# Substitutions in a nanobody against a phage tail assembly protein

The target is a phage tail assembly protein from Burkholderiaceae: MADDKKKRREPTPDTLTIELSKTITLGGGGDDTVYTEIVLHEPNLDQLSTFIKKAAKEGALEAMKWLVSSVSAVPLNVLAKVGVRDYYKAQNYLTEFISPPDEDDPEGNGEGSPESGSTPSD

Our starting nanobody, numbered sequentially along its chain, is: EVQLVESGGGLVQPGRSLTLSCAASGFTISDYTLGWYRQAPGKQRELVAAIGNGVTNYADSVKGRFTISRDNAKNSIYLQMNSLRPEDTALYYCAAYSLFTEDDPYWGQGTQVTVSS

Predicted structure:
Amino acid sequence: MADDKKKRREPTPDTLTIELSKTITLGGGGDDTVYTEIVLHEPNLDQLSTFIKKAAKEGALEAMKWLVSSVSAVPLNVLAKVGVRDYYKAQNYLTEFISPPDEDDPEGNGEGSPESGSTPSD
Amino acid sequence: EVQLVESGGGLVQPGRSLTLSCAASGFTISDYTLGWYRQAPGKQRELVAAIGNGVTNYADSVKGRFTISRDNAKNSIYLQMNSLRPEDTALYYCAAYSLFTEDDPYWGQGTQVTVSS
């Protein structure tokens, strides 16, 4: 185990910048506000716990919209205007933290056990 | 009555520091995400920094120089602005938005920051 930090699996970055395919302009407060990107952070445990509870009560999409807003500090009414292609980039990034690596094989994709381990966010 | 009141703006020389404050009344900020936005002359308003539950984000142009913070007991947020540059000159706004609704944000009236020699 002399140098195992490089061998495990590629670490998902602790932040992700998504350049929006369409600039979002939101009125209000007397002026237009522009969003050209959103920056997501790795969720903390409180955010993950809240996401799981919301998914059980409100469904996966509403929980994921909340999680994206929470880890990016971007208003929900801005996220409502984000294109689905950009939204899927956010969802894919966050899924790395919500669905931990395969319990049987952290680097691989076990066919049997991982299928049964679907997360609420899917 | 919901209000956000910014303060702390002023005229400063490049390289100096300022601290902006935003005091909220009429609602409790602990259930909200808050942010600082700025609008330079002739430009659209843009995000400077935002603070949510355990998350802070910064525009690339201010990373490492500006720090947003939250004090729930005082129902306020702050923006510590260090190493100020002329391009930071703008009207700075505080905004608050719920994580649970798509309602428009609450906005303050703004405080002017001018960085000039």

All structures and binding outcomes here are computed predictions, not laboratory measurements.

## G54A/T56Y/S98G

We begin with G54A/T56Y/S98G, predicted to bind far more loosely than the starting nanobody. Beforehand, the backbone of binder Thr56 hydrogen-bonds to target His41, while Gly54 and Ser98 graze target Asn44 and Leu76. Afterward there is no reliable pose, so contacts cannot tell us why. We drop this design and keep the start as our working design.

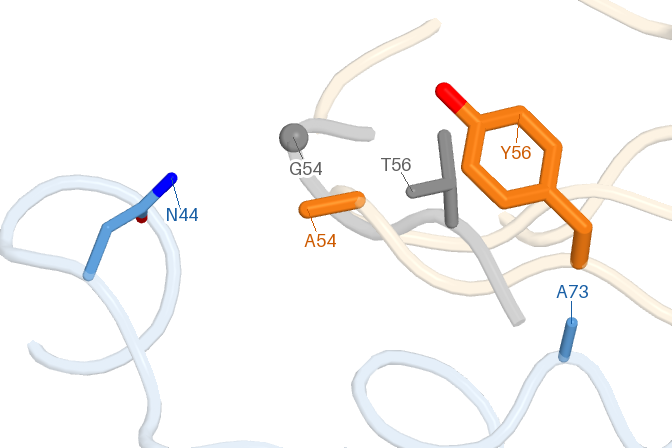
T56Y/G54A near target Asn44 and Ala73, with old side chains gray, new ones orange and target residues blue. Here and below, any dashes link polar atoms that lie close in one sampled model; the text counts only contacts that most of the models share.

## G54S/T56K

With G54S/T56K applied, predicted binding is enhanced. Binder Gly54 only brushes target Asn44, whereas serine brings a small hydroxyl group and a hydrogen bond to target Gln47. Binder Lys56 keeps threonine's backbone bond to target His41. The new bond is a plausible reason, though lysine may contribute. Both substitutions enter the working design.

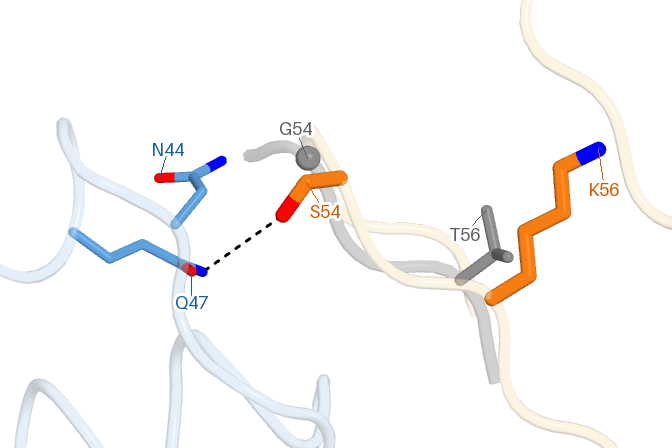
G54S/T56K beside target Asn44 and Gln47.

## N53D/Y97H/L99I

Next comes N53D/Y97H/L99I, which is expected to associate more readily than the working design. Binder His97 rests on target Pro75 as tyrosine does, and flat rings generally sit well against proline. Binder position 53 has no lasting contact either way, and position 99 still skims target Trp66 and Leu76. The contacts leave the gain unexplained. We carry all three forward.

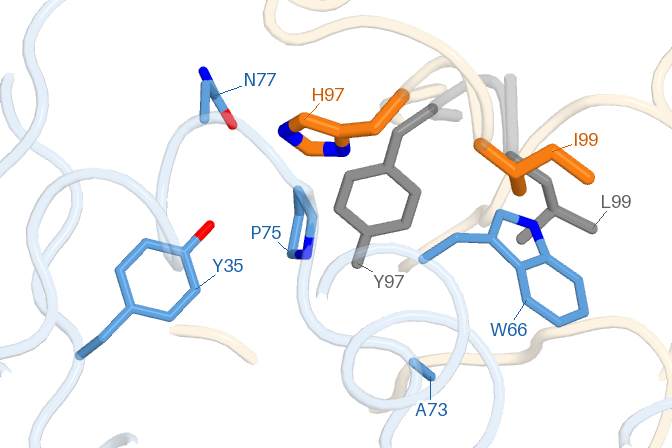
Y97H/L99I with target Tyr35, Trp66, Ala73, Pro75 and Asn77.

## S54G/D103R

The S54G/D103R design is predicted to bind less strongly. Returning binder Ser54 to glycine removes the hydrogen bond to target Gln47, while binder position 103 reverses its charge but still only grazes target Asn77. This fits a useful role for serine, although the charge could matter too. We keep neither substitution.

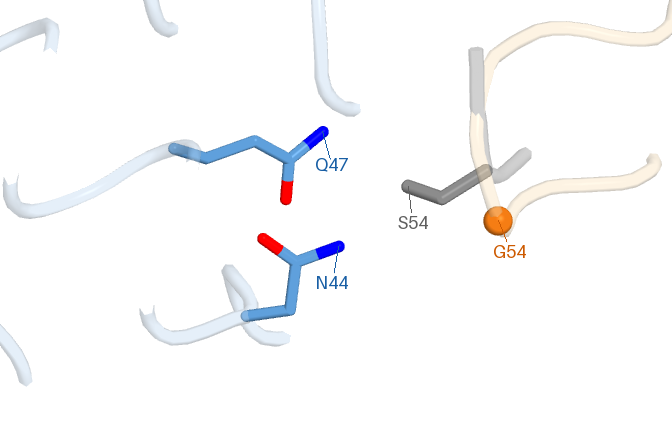
S54G beside target Asn44 and Gln47.

## G52A/I99L/D104Y

As for G52A/I99L/D104Y, modelled binding is much looser, so we set it aside. Curiously, contacts are gained: binder Leu99 packs against target Ser70 and makes a backbone hydrogen bond to Trp66, and binder Ala50 meets target Ala73. Binder Ala52 scarcely reaches target Ser70, and Tyr104 loses aspartate's faint touch on target Asn77. None of this clearly explains the drop.

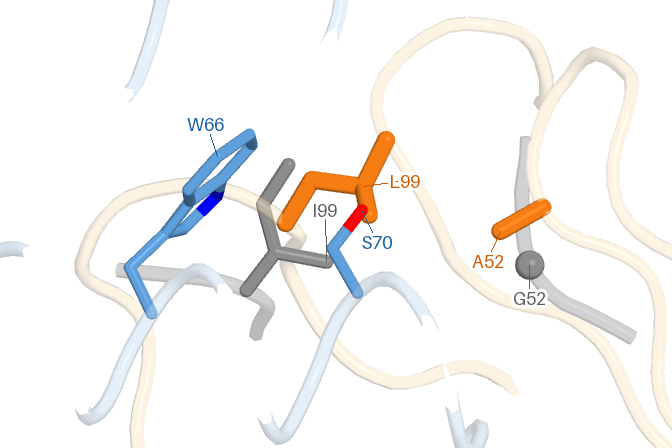
I99L/G52A with target Trp66 and Ser70.

## T33F/K56S/T101W

With T33F/K56S/T101W in place, expected binding is sharply reduced. Binder Phe33 extends threonine's contact with target Ala73 to Ser69 and Pro75. Binder position 56 only brushes target His41 before and after, and Trp101 loses a light touch on target Leu76. The bulky rings may be awkward to accommodate, but the contacts show no clear cause. The working design stands.

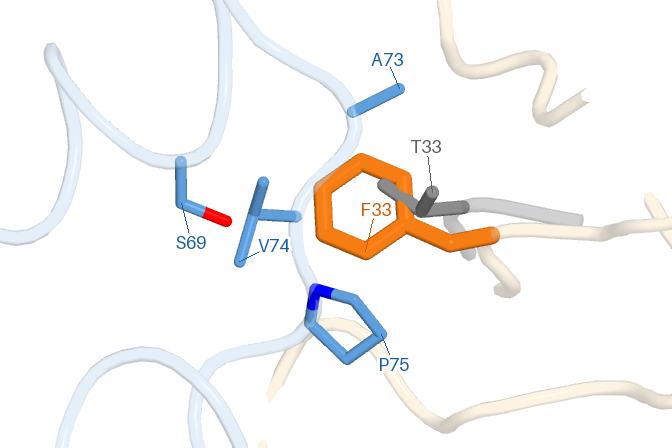
T33F with target Ser69, Ala73, Val74 and Pro75.

## H97I/I99V

Now consider H97I/I99V, computed to associate far less readily than the working design. Binder Ile97 still lies against target Pro75, and Val99 stays at the fringe of target Trp66, Ser69 and Leu76. With contacts so similar, we can only guess that a branched side chain fits the proline less well than a flat ring. We retain His97 and Ile99.

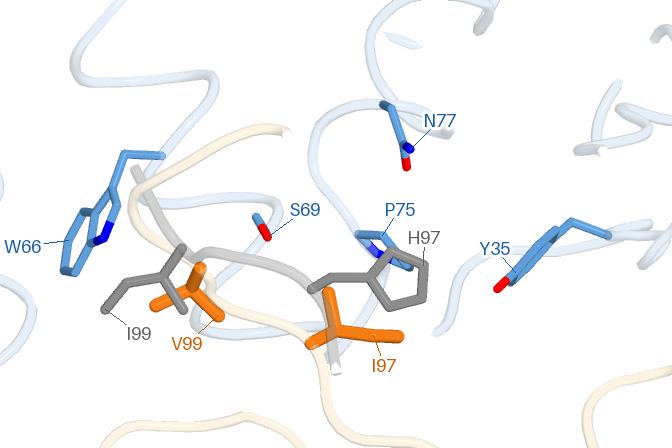
H97I/I99V among target Tyr35, Trp66, Ser69, Pro75 and Asn77.

## T33I/T101S

The T33I/T101S design is predicted to bind more strongly. In CDR1, binder Ile33 keeps threonine's packing on target Ala73 and also reaches Pro75. Binder Ser101, like threonine, hardly meets target Leu76. A medium-sized hydrophobic side chain suits an alanine and proline surface, so isoleucine is the likelier contributor, though it is not tested alone. Both substitutions join the working design.

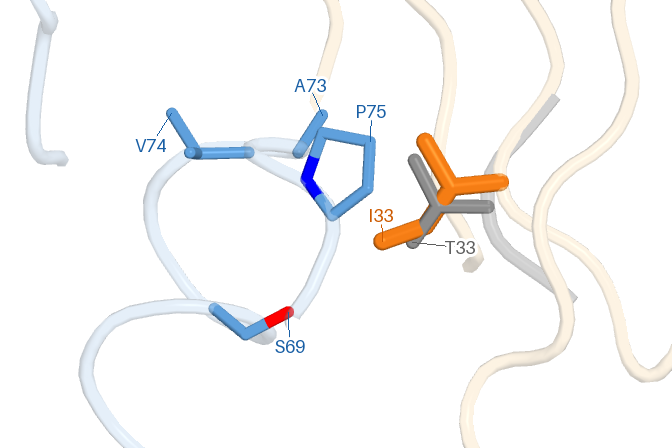
T33I with target Ser69, Ala73, Val74 and Pro75.

## N57I/H97L

Turning to N57I/H97L, we find far looser predicted binding. In the working design, binder Asn57 hydrogen-bonds to target His41 and the backbones of Val39 and Ser72, and packs against Val39. Isoleucine's side chain cannot form such bonds, and H97L removes the ring facing target Pro75. Either could hurt, but there is no dependable pose to inspect. We discard both.

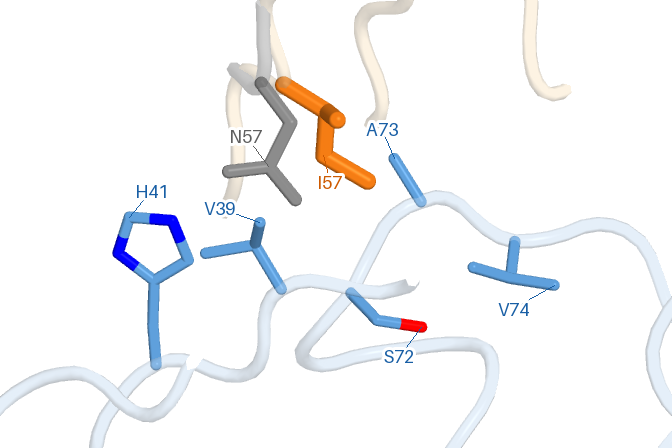
N57I laid onto the earlier design's pose, with target Val39, His41, Ser72, Ala73 and Val74.

## G52Y/D103E

With G52Y/D103E applied, computed binding is reduced. Binder Tyr52 presses on target Ser70 and Ala73, while Glu103 remains marginal at target Asn77. Binder Leu47, Lys56 and Ile99 gain contacts, but Ile33 leaves target Pro75 and Ser54 loses its bond to target Gln47. Perhaps a ring in glycine's place shifts the binder off more useful contacts. Neither substitution stays.

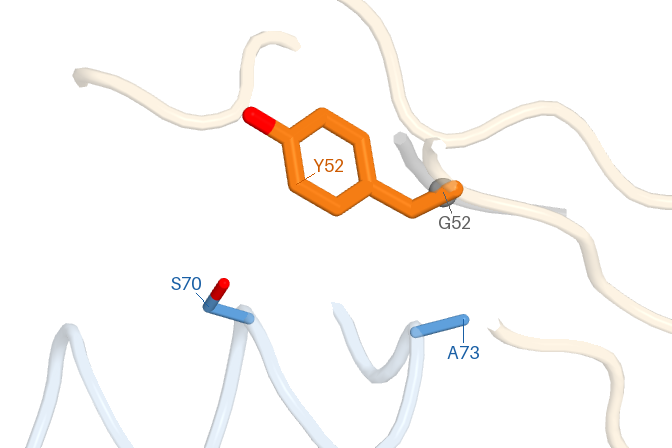
G52Y beside target Ser70 and Ala73.

## S101P/E102D

Here is S101P/E102D, expected to associate much less readily than the working design. In CDR3, binder Glu102 forms a salt bridge with target Lys65 and lies against Leu76 and Asn77. Aspartate, equally charged but one carbon shorter, holds none of these. New packing of binder Pro101 on target Leu76 and binder Trp107 on target Gly28 apparently cannot compensate. We leave the pair behind.

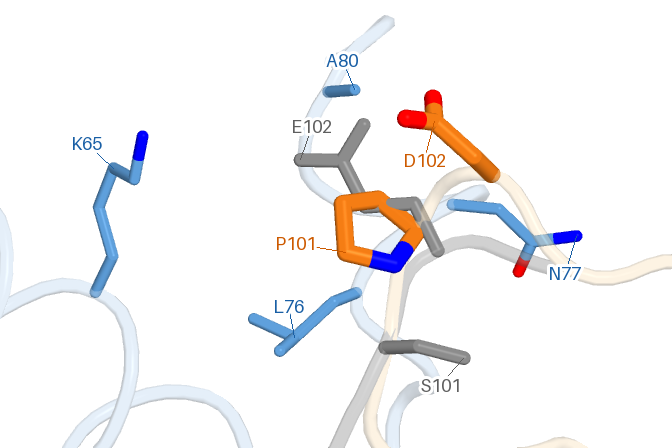
E102D/S101P with target Lys65, Leu76, Asn77 and Ala80.

## I51A/E102R

The I51A/E102R design is modelled as binding far less strongly, and we drop it. Binder Arg102 packs along target Leu76, Asn77 and Ala80, but the salt bridge is gone, and its positive charge may repel target Lys65. Binder position 51 only grazes target Ala73 either way, though shrinking it could disturb the nanobody's own packing.

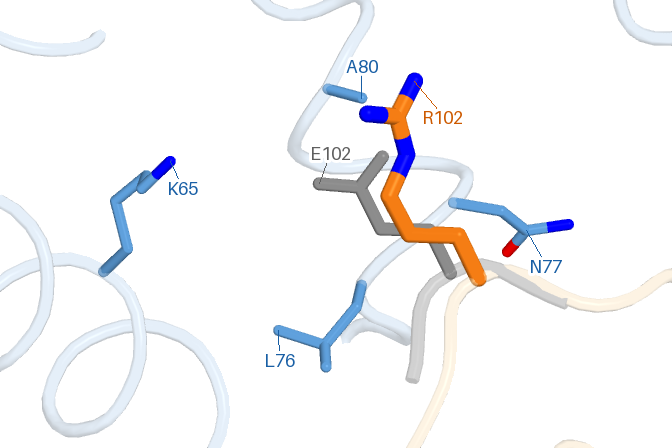
E102R with target Lys65, Leu76, Asn77 and Ala80.

## I33T/S54G/E102D

For I33T/S54G/E102D, the prediction is much looser binding. Binder Thr33 keeps target Ala73 but gives up Pro75, and binder Gly54 loses the bond to target Gln47. This time binder Asp102 does pack against target Leu76 and Asn77, yet it again misses Lys65, suggesting that length matters. We cannot apportion the loss, and the working design is unchanged.

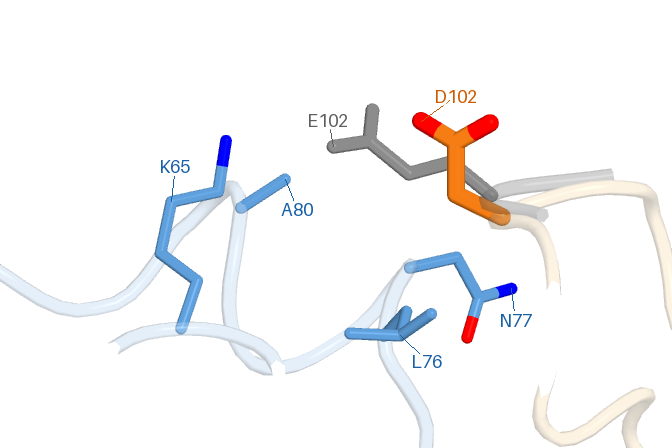
E102D near target Lys65, Leu76, Asn77 and Ala80.

## I33R/S54F

With I33R/S54F, predicted binding falls steeply. Binder Arg33 hydrogen-bonds to target Ser69 and packs against it and Ala73, but leaves Pro75. Binder Phe54 trades the bond to target Gln47 for packing on Asn44 and Gln47. Despite further contacts elsewhere, a charge on a nonpolar patch and a greasy ring among amides may both be mismatches. We adopt neither.

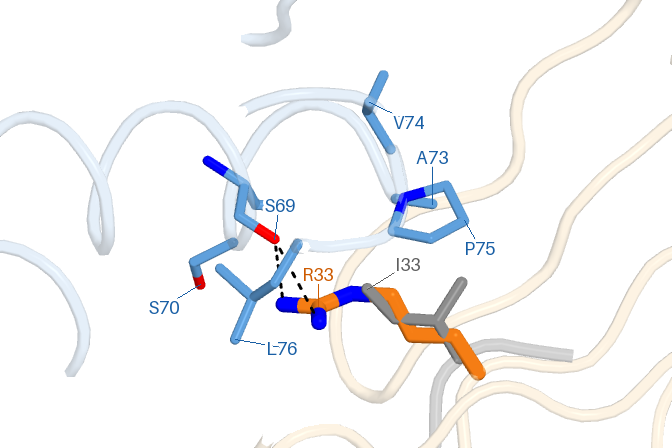
I33R among target Ser69, Ser70, Ala73, Val74, Pro75 and Leu76.

## I51Y/H97W

Now take I51Y/H97W, which is computed to associate less readily than the working design. Binder Trp97 spreads from target Pro75 to Leu26 and Asn77, and the backbone of binder Asp103 bonds to that asparagine. Binder Tyr51 merely skims target Ala73. Meanwhile binder Ile33 and Tyr37 lose their packing on target Pro75 and Tyr35, so the larger ring may displace its neighbours. We keep Ile51 and His97.

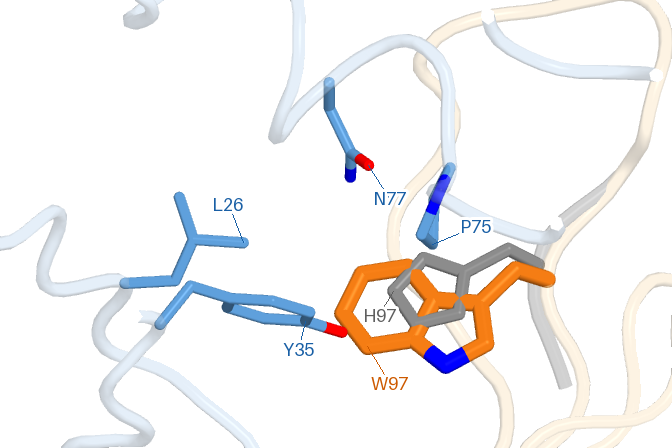
H97W with target Leu26, Tyr35, Pro75 and Asn77.

## H97V/P105T

The H97V/P105T design is expected to bind much less strongly, so it is set aside. Valine replaces the binder ring resting on target Pro75, and threonine replaces a binder proline that lightly touches target Asn77 and may stiffen CDR3. No trustworthy pose emerges, leaving both lost fit and added flexibility as conjectures.

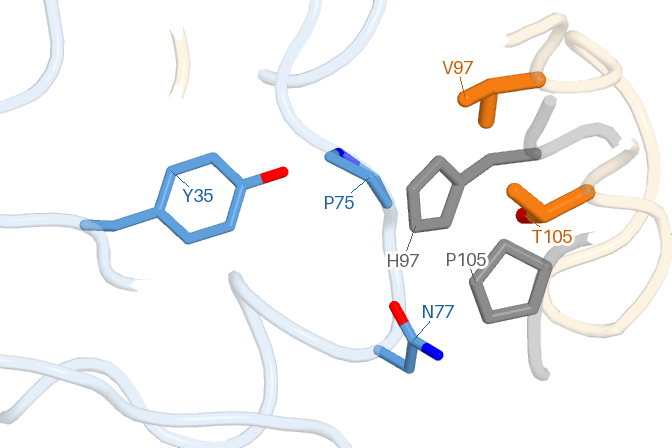
H97V/P105T near target Tyr35, Pro75 and Asn77.

## S54H/K56Y

As for S54H/K56Y, computed binding is far looser. Binder His54 only brushes target Asn44 and Asp46, without serine's bond to Gln47. Binder Tyr56 makes a backbone bond to target His41, but binder Ile33 and Val55 slip off target Pro75 and Ser72. Added bulk in CDR2 may unsettle the fit. We keep the working design.

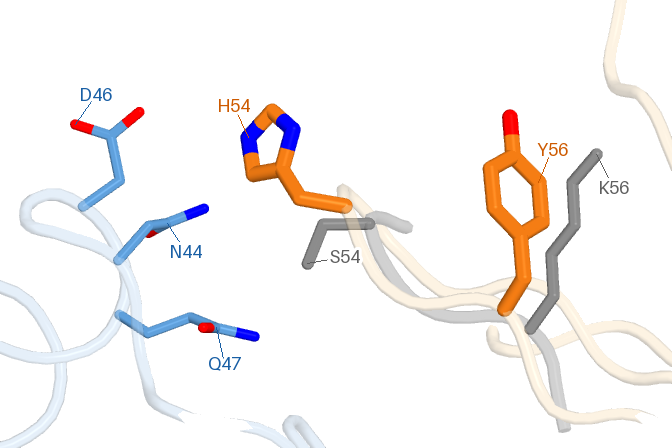
S54H/K56Y with target Asn44, Asp46 and Gln47.

## I51W/N57T/S101F

With I51W/N57T/S101F applied, modelled binding is greatly reduced. Binder Thr57 is polar, yet loses asparagine's hydrogen bonds to target Val39, His41 and Ser72, suggesting that the amide's reach and geometry matter. Binder Trp51 and Phe101 hardly meet the target, and Ile33 loses target Pro75, so their bulk may also play a part. All three substitutions are dropped.

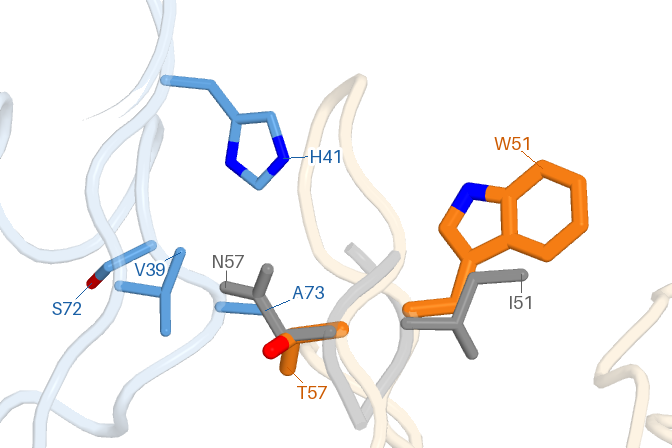
N57T/I51W with target Val39, His41, Ser72 and Ala73.

## N57L/E102D

We turn to N57L/E102D, predicted to associate far less readily than the working design. Leucine is roughly the shape of binder Asn57 but lacks the amide that bonds to the target, and aspartate shortens the binder's partner for target Lys65. Without a credible pose, these explanations remain inferences. Neither substitution is kept.

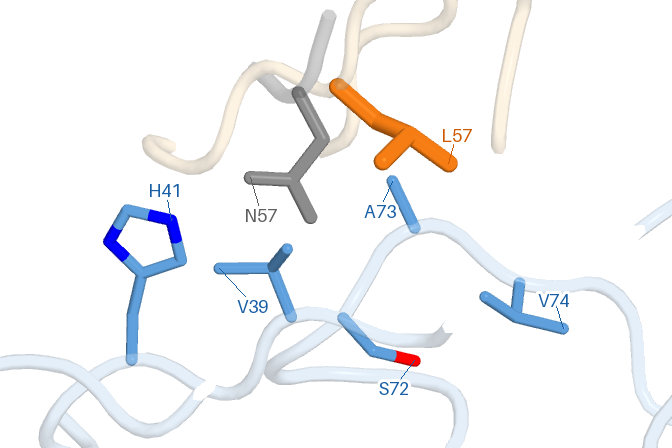
N57L laid onto the earlier design's pose, with target Val39, His41, Ser72, Ala73 and Val74.

## T33I/N53D/G54S/T56K/Y97H/L99I/T101S

The best design overall combines G54S/T56K, N53D/Y97H/L99I and T33I/T101S. It is predicted to bind far better than the start, with a confidently modelled interface.

Its sequence is: EVQLVESGGGLVQPGRSLTLSCAASGFTISDYILGWYRQAPGKQRELVAAIGDSVKNYADSVKGRFTISRDNAKNSIYLQMNSLRPEDTALYYCAAHSIFSEDDPYWGQGTQVTVSS

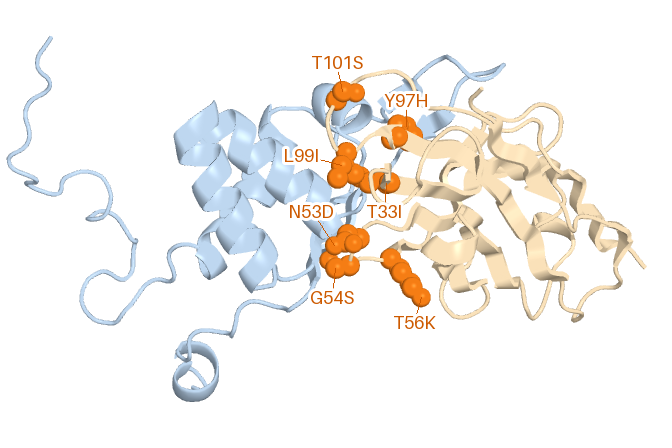
The whole final complex, with the target pale blue, the binder pale orange and side chains that differ from the start as orange spheres.

So what does this target want? The predicted interface rests partly on framework residues that are never varied. Binder Arg45 hydrogen-bonds along the target stretch from Gly28 to Val34, Tyr37 bonds to target Tyr35, and Gln39 to target Asp31. Binder Gln44 and Trp107 pack against target Val34 and Gly29.

In the loops, substitutions always come in groups, so each preference is an inference. The predictions favor a medium hydrophobic side chain, binder Ile33, over target Ala73 and Pro75, and a compact ring, binder His97, against that proline. In CDR2 they favor small, polar Ser54 facing target Gln47 and the Asn57 amide bonding to target Val39, His41 and Ser72, with binder Val55 packing alongside. At binder position 102 they favor glutamate, negative and long enough to reach target Lys65.

They disfavor designs that replace binder Asn57, shorten Glu102 or reverse its charge, put aliphatic side chains or tryptophan at 97, enlarge Gly52, or place large residues at 33 or 54. Extra contacts alone do not reliably improve predicted binding, especially when they displace these well-matched ones.